Scientist: Which surface of the target does this nanobody cover?

Colleague: A helix, with neighbouring strand and loop residues, on a BFN domain-containing protein from Amnibacterium. The structures and binding effects here are all computed, not measured.

Scientist: I number each chain sequentially, without an antibody scheme.

The target is: MIPVEFERVDLRDGRGVIWLASSAQHDGAGFRLPVWVGDREAAVVQIAADGLRSARPLTIDLLQRVLHDFDLRLIDVAITAVQEGLLHAALTIEDGTRRRAVDCRPSDALALALRERAPIAVAPEVAHTAGVPLD

The starting binder is: EVQLVESGGGLVQPGGSLRLSCVGSGRIFNFMTVGWYRQAPGQEPEFLARITSNGGTKYADSVKGRFTISRDLAKSTVYLQMDYLKPEDTAVYYCNAEFRLIDLEAWGQGTQVTVSS

Co-folded model of the target and the binder:
Amino acid sequence: MIPVEFERVDLRDGRGVIWLASSAQHDGAGFRLPVWVGDREAAVVQIAADGLRSARPLTIDLLQRVLHDFDLRLIDVAITAVQEGLLHAALTIEDGTRRRAVDCRPSDALALALRERAPIAVAPEVAHTAGVPLD
Amino acid sequence: EVQLVESGGGLVQPGGSLRLSCVGSGRIFNFMTVGWYRQAPGQEPEFLARITSNGGTKYADSVKGRFTISRDLAKSTVYLQMDYLKPEDTAVYYCNAEFRLIDLEAWGQGTQVTVSS
């Protein structure tokens, strides 16, 4: 798994692109991964990135509350695969010493990671297939 | 919370121009519909113009042709260009931003515009 950082969200023609950038380069050239999402998903990620809270909690905030209330911890999130042009994501959640992967949309995984300040990673196959050079 | 800061108000002679700016404090501002309103003492607030994240605009009939709303996504800023100002345009001008899908809304503190000889 290749560590990445959230870089920014851009709006293009009523869609969003979430940019993830590699954080390590000593094994080769760095990359960026574009994650294409709808405008609503882009906004939720941007709200999380801005550290904003609303009086009516977003669905991602409800999920965060459930994790905390049941003593579950988000360990990391990953972009695990690309299949037929779609990115797949997973959460790694810990219950005491046990860990489980939970499949989810990339936008949800990234928003939760930003809320929790959890590490983000990308599978090498995804970086190769869908990544672009840093410059 | 999204913070909005208006600027560009002041004293201007009739027939003059001003450009108001509304700067948002987070990149979420670029996703929001941003509008300008004004209120003179003792009067109801009046809608003037709005611009969506995709650049769609709407104007109140009272200012159509004289006021122009625009936005610069790179600067997280929305502008109101006001031309051919009249004494009737004297008011406090407020910026509003909203994203209705998640009930996110913010208002600026207001900037005074005074049109007088």
């Amino acid at each position: 798994m290749i560590p990445v950082e959230f870089e920014r969200v851009d709006l293009r023609d009523g869609r969003g692109v979430i940019w993830l950038a590699s954080s390590a380069q000593h094994d080769g050239a760095g990359f960026r991964l574009p994650v294409w999402v709808g405008d609503r998903e882009a906004a939720v990620v941007q709200i999380a990135a801005d550290g904003l809270r609303s009086a009516r909690p977003l669905t991602i905030d409800l999920l965060q509350r459930v994790l905390h209330d049941f003593d579950l911890r988000l360990i990391d999130v990953a972009i695990t695969a690309v299949q037929e042009g779609l990115l797949h994501a997973a959460l790694t959640i810990e219950d005491g010493t046990r860990r489980r992967a939970v499949d989810c949309r990339p936008s949800d995984a990234l928003a939760l990671a930003l809320r929790e300040r959890a590490p983000i990673a990308v599978a090498p196959e995804v970086a190769h297939t869908a990544g672009v050079p840093l410059d | 919370e999204v913070q909005l800061v208006e600027s560009g108000g002041g004293l201007v002679q009739p027939g003059g121009s001003l450009r108001l700016s509304c700067v948002g404090s987070g990149r979420i501002f670029n996703f929001m519909t941003v509008g300008w309103y004004r209120q003179a003492p003792g009067q109801e607030p009046e809608f003037l113009a709005r611009i969506t994240s995709n650049g769609g605009t709407k104007y109140a009939d009272s200012v159509k042709g004289r006021f122009t709303i625009s936005r610069d996504l790179a600067k997280s800023t929305v502008y109101l260009q006001m031309d051919y100002l009249k004494p009737e345009d004297t008011a406090v001008y407020y910026c509003n931003a909203e994203f209705r899908l998640i009930d996110l809304e913010a208002w600026g503190q207001g900037t005074q515009v005074t049109v007088s000889s």

Does Arg100→Lys in the binder's CDR3 improve binding, or is it a liability?

Colleague: Neither; it's predicted to be neutral. Both side chains are positive and neither keeps a contact with the target, so the starting design remains the current lead.

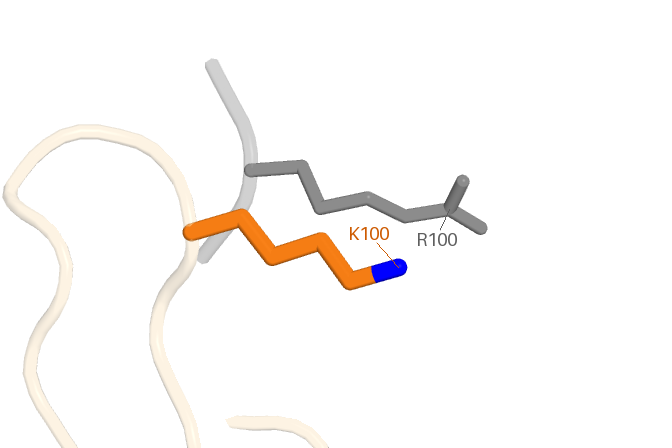
Arg100→Lys, with the old side chain gray and the new one orange; target residues, blue in close-ups, are too distant to appear here. In every panel, a dashed line is a polar contact in that particular model; the description keeps to bonds found in a majority of the models.

Scientist: Is the Ile28→Ser variant, in CDR1, an improvement over the current lead?

Colleague: No, it's predicted to be on par, and isn't kept. Isoleucine rests against the target's Ala43, Gln46, Ile47 and Leu52. Serine gives that up, but retains the backbone hydrogen bond to target Asp50 and adds one from its hydroxyl. That bond, with new hydrophobic contacts from the binder's Leu101 and Ile102, may offset the loss.

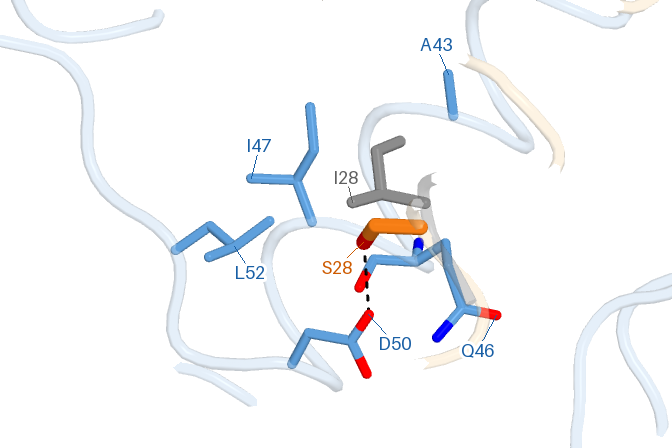
Ile28→Ser beside target Ala43, Gln46, Ile47, Asp50 and Leu52.

Scientist: Does Phe31→Arg, also in CDR1, leave affinity intact?

Colleague: Yes, predicted affinity is intact. The ring lies between strand and helix, against the target's Val9, Leu11, Ala42, Ala43 and Gln46. Arginine still reaches Leu11 and Ala42 and forms a salt bridge with target Asp39. This perhaps compensates for the reduced packing and for binder Arg27 losing its bonds to target Val9 and Asp10. With no net gain, phenylalanine stays.

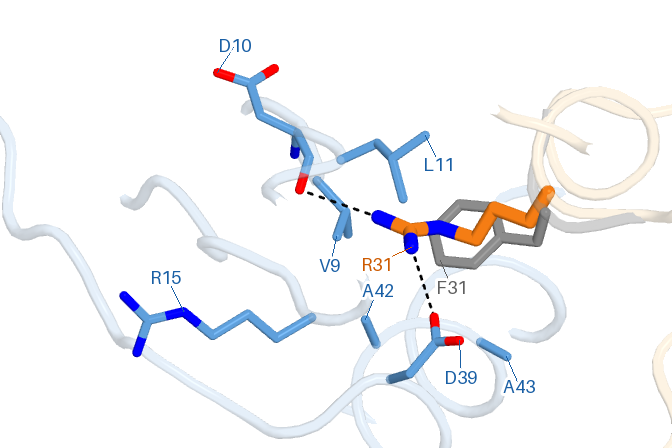
Phe31→Arg near target Val9, Leu11, Asp39, Ala42 and Ala43.

Scientist: Before I put Ile28→Leu on the order sheet, does it hurt binding?

Colleague: Yes, modelled binding suffers, so isoleucine stays. Leucine keeps the target's Gln46 and Leu52 but loses Ala43, Ile47 and the backbone bond to Asp50. Next door, binder Arg27 loses its bonds to target Val9, Asp10 and Asp50. Moving the side chain's branch point may seat this loop less well.

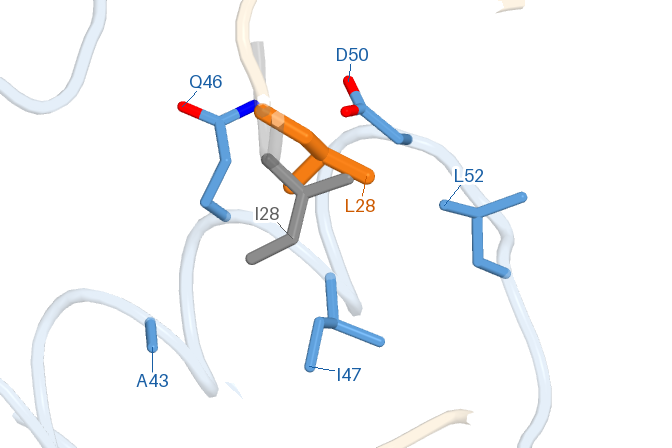
Ile28→Leu with target Ala43, Gln46, Ile47, Asp50 and Leu52.

Scientist: Is Asn54→Leu, in CDR2, likely to strengthen binding?

Colleague: Yes, the predictions say so, and this variant becomes the current lead. Asparagine only grazes the target's Gly14, whereas leucine settles against both Gly14 and Asp39. Glycine leaves its backbone exposed, which a nonpolar side chain can plausibly cover. Elsewhere, binder Leu101 gains target Leu58 and binder Ile102 gains target Leu52, though binder Arg27 loses its backbone bond to target Asp50.

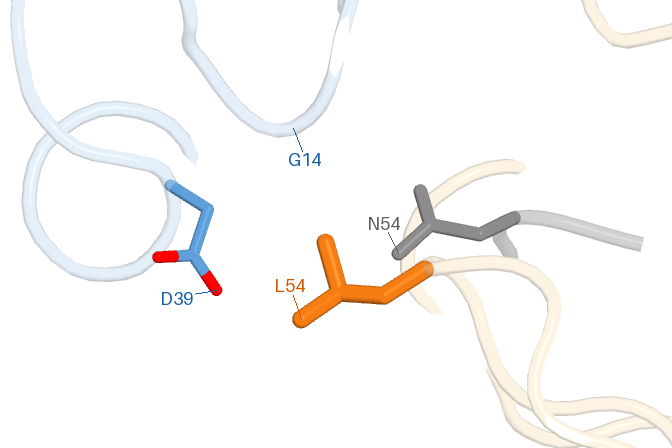
Asn54→Leu beside target Gly14 and Asp39.

Scientist: On this new lead, does Arg100→Lys help, or is it a liability?

Colleague: Neither; it's computed to be neutral. Neither residue engages the target steadily, and arginine stays.

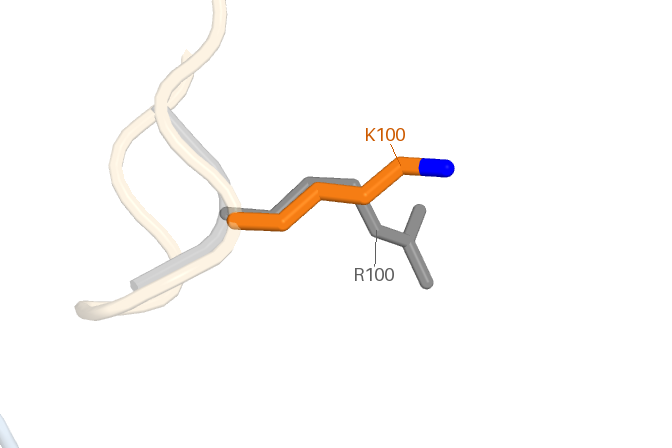
Arg100→Lys, with no target residue near enough to draw.

Scientist: Is the Leu104→Tyr variant, in CDR3, an improvement over the current lead?

Colleague: No, it's a predicted step backward, and is dropped. Leucine merely brushes the target's Leu52, and tyrosine finds no lasting contact. So small a difference doesn't really explain the result.

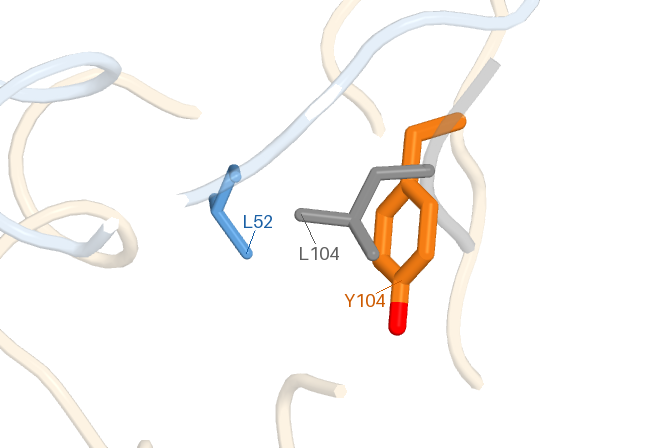
Leu104→Tyr near target Leu52.

Scientist: With Leu54 in the binder, does Ile28→Leu leave affinity intact?

Colleague: No, predicted affinity drops again, so the lead is unchanged. Here isoleucine sits against the target's Gln46, Ile47 and Leu52, while leucine only skims Gln46, Asp50 and Leu52. Since serine is tolerated in the starting design, I infer that leucine sacrifices packing without offering a hydrogen bond in return.

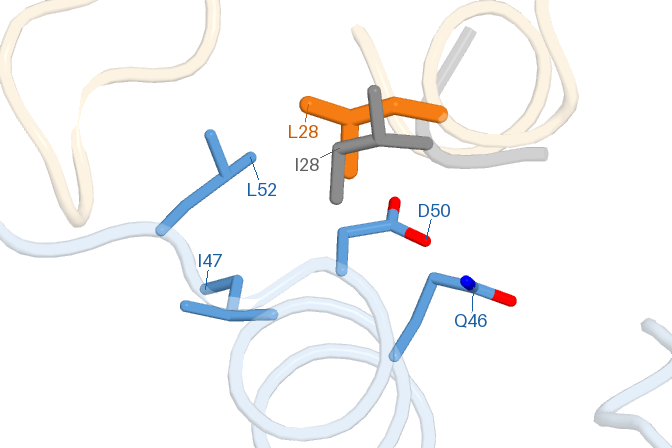
Ile28→Leu beside target Gln46, Ile47, Asp50 and Leu52.

Scientist: Before I order Ile102→Tyr, in CDR3, tell me: does it hurt binding?

Colleague: Yes, binding is expected to suffer, and isoleucine stays. It nestles among the target's Ile47, Leu52, Ser54 and Leu58. Tyrosine keeps Ile47 and Leu58 but trades the other two for target Val44 and a hydrogen bond to the backbone of target Arg40. Other contacts rearrange too, with binder Leu54 leaving target Gly14 and binder Phe99 leaving target Ile47. The larger ring may disturb more than its new bond repays.

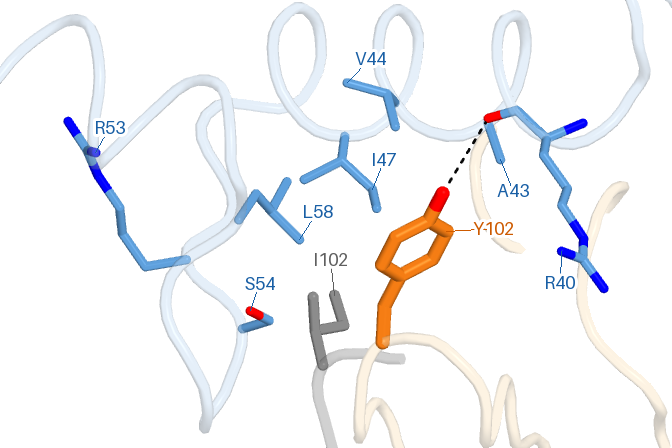
Ile102→Tyr among target Arg40, Val44, Ile47, Ser54 and Leu58.

Scientist: Is Phe99→Gly, in the same loop, likely to strengthen binding?

Colleague: No, it's predicted to be neutral, and isn't adopted. The ring's contacts with the target's Ala43 and Ile47 vanish, but binder Leu101 moves from target Leu58 onto those same residues, apparently filling in.

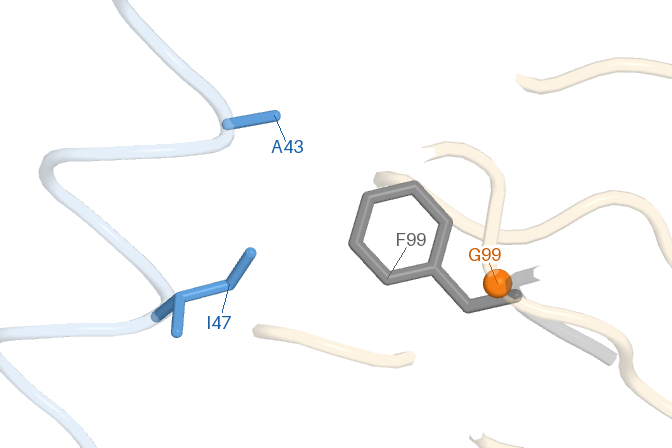
Phe99→Gly beside target Ala43 and Ile47.

Scientist: Does Ser53→Lys, in CDR2, improve binding, or is it a liability?

Colleague: It improves predicted binding, and joins Leu54 in the current lead. Serine has no stable contact, while lysine lies along the target's Leu11 and Asp39 and forms a salt bridge with the latter. Its hydrocarbon stem and positive tip seem well matched to a hydrophobic residue beside an acidic one.

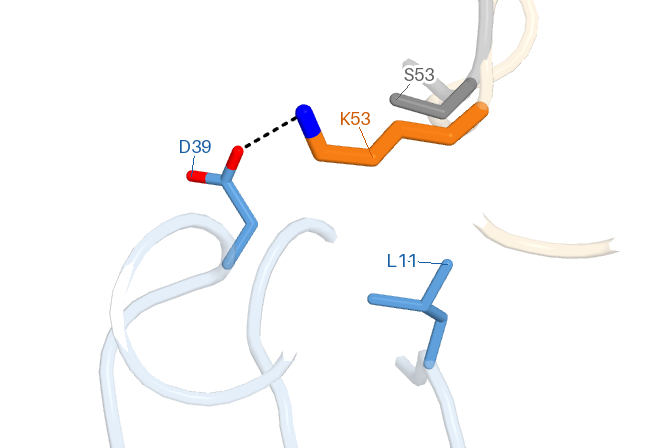
Ser53→Lys with target Leu11 and Asp39.

Scientist: Now that the binder has Lys53, is the Phe99→Gly variant an improvement?

Colleague: No, it's a large step backward in the predictions, and is discarded. Glycine again loses the target's Ala43 and Ile47, but this time binder Leu101 leaves target Leu58 without filling the gap. Binder Leu54 also loses target Asp39, and binder Ile102 loses target Leu52. Tolerating glycine may depend on a neighbour's compensation, though the contacts don't show why Lys53 would alter that.

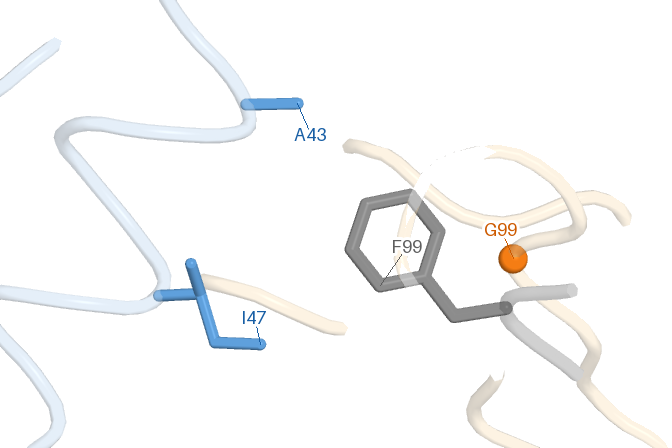
Phe99→Gly with target Ala43 and Ile47.

Scientist: Does Arg100→Lys leave this lead's affinity intact?

Colleague: Yes, computed affinity is intact. The position still has no persistent contact with either side chain, and arginine is retained.

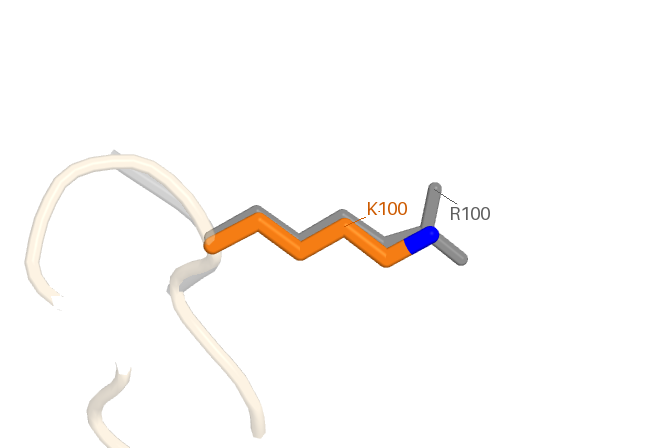
Arg100→Lys, with no target residue within drawing distance.

Scientist: Before Phe31→Ile goes on the order sheet, does it hurt binding?

Colleague: Yes, predicted binding suffers, so phenylalanine stays. Isoleucine holds the target's Leu11 and Ala43 but loses Val9, Ala42 and Gln46. The binder shifts, and its Arg27 gives up target Arg8 and Val9 for Gln46 and Asp50. Isoleucine probably spans this patch less well than the ring and, unlike arginine, has no salt bridge to compensate.

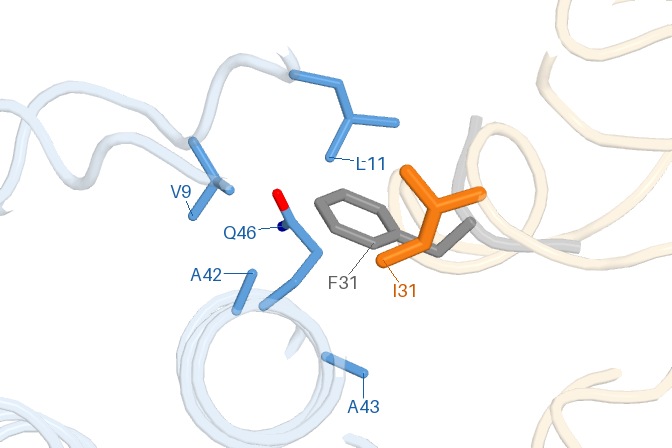
Phe31→Ile among target Val9, Leu11, Ala42, Ala43 and Gln46.

Scientist: Is Phe99→Leu likely to strengthen binding?

Colleague: Yes, that's the prediction, and the change is kept. Leucine lets go of the target's Ala43 but holds Ile47, which binder Leu101 now reaches as well. A smaller hydrophobic side chain may make room for that neighbour while preserving contact that glycine cannot.

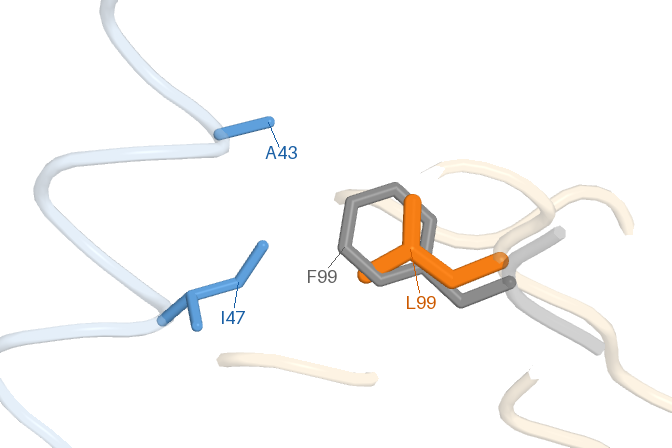
Phe99→Leu beside target Ala43 and Ile47.

Scientist: Which design is best overall?

Colleague: The Ser53→Lys/Asn54→Leu/Phe99→Leu variant. It's predicted to bind far better than the start, with a confidently modelled interface.

Its sequence is: EVQLVESGGGLVQPGGSLRLSCVGSGRIFNFMTVGWYRQAPGQEPEFLARITKLGGTKYADSVKGRFTISRDLAKSTVYLQMDYLKPEDTAVYYCNAELRLIDLEAWGQGTQVTVSS

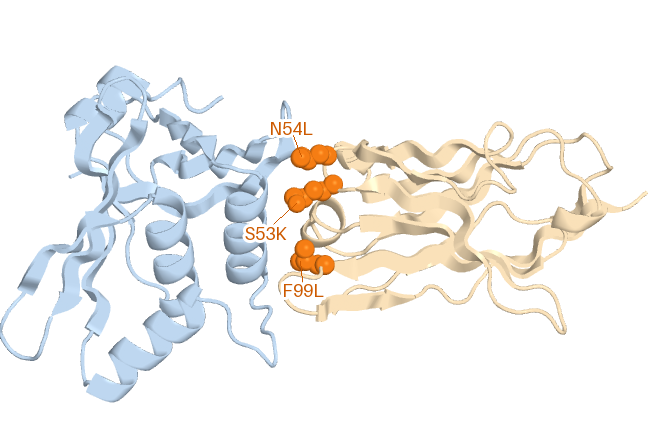
The whole final complex, with the target pale blue, the binder pale orange and the side chains changed by Ser53→Lys/Asn54→Leu/Phe99→Leu as orange spheres.

Scientist: So what does this target want from a binder?

Colleague: The predictions favor aliphatic side chains around the target's Ile47, Leu52 and Leu58, supplied by the binder's Ile28, Leu99, Leu101 and Ile102. In CDR1, Phe31 spans strand and helix, while Arg27 pairs with target Asp10 despite lying near the positive target Arg8. In CDR2, they favor a long, positive Lys53 for target Asp39 and a nonpolar Leu54 over target Gly14.

On the binder, lysine serves as well as arginine at 100, and Ser28 or Arg31 only breaks even in the starting design. The predictions argue against leucine at 28, isoleucine at 31, tyrosine at 102 or 104, and glycine at 99, which looks harmless in one background but very costly in another.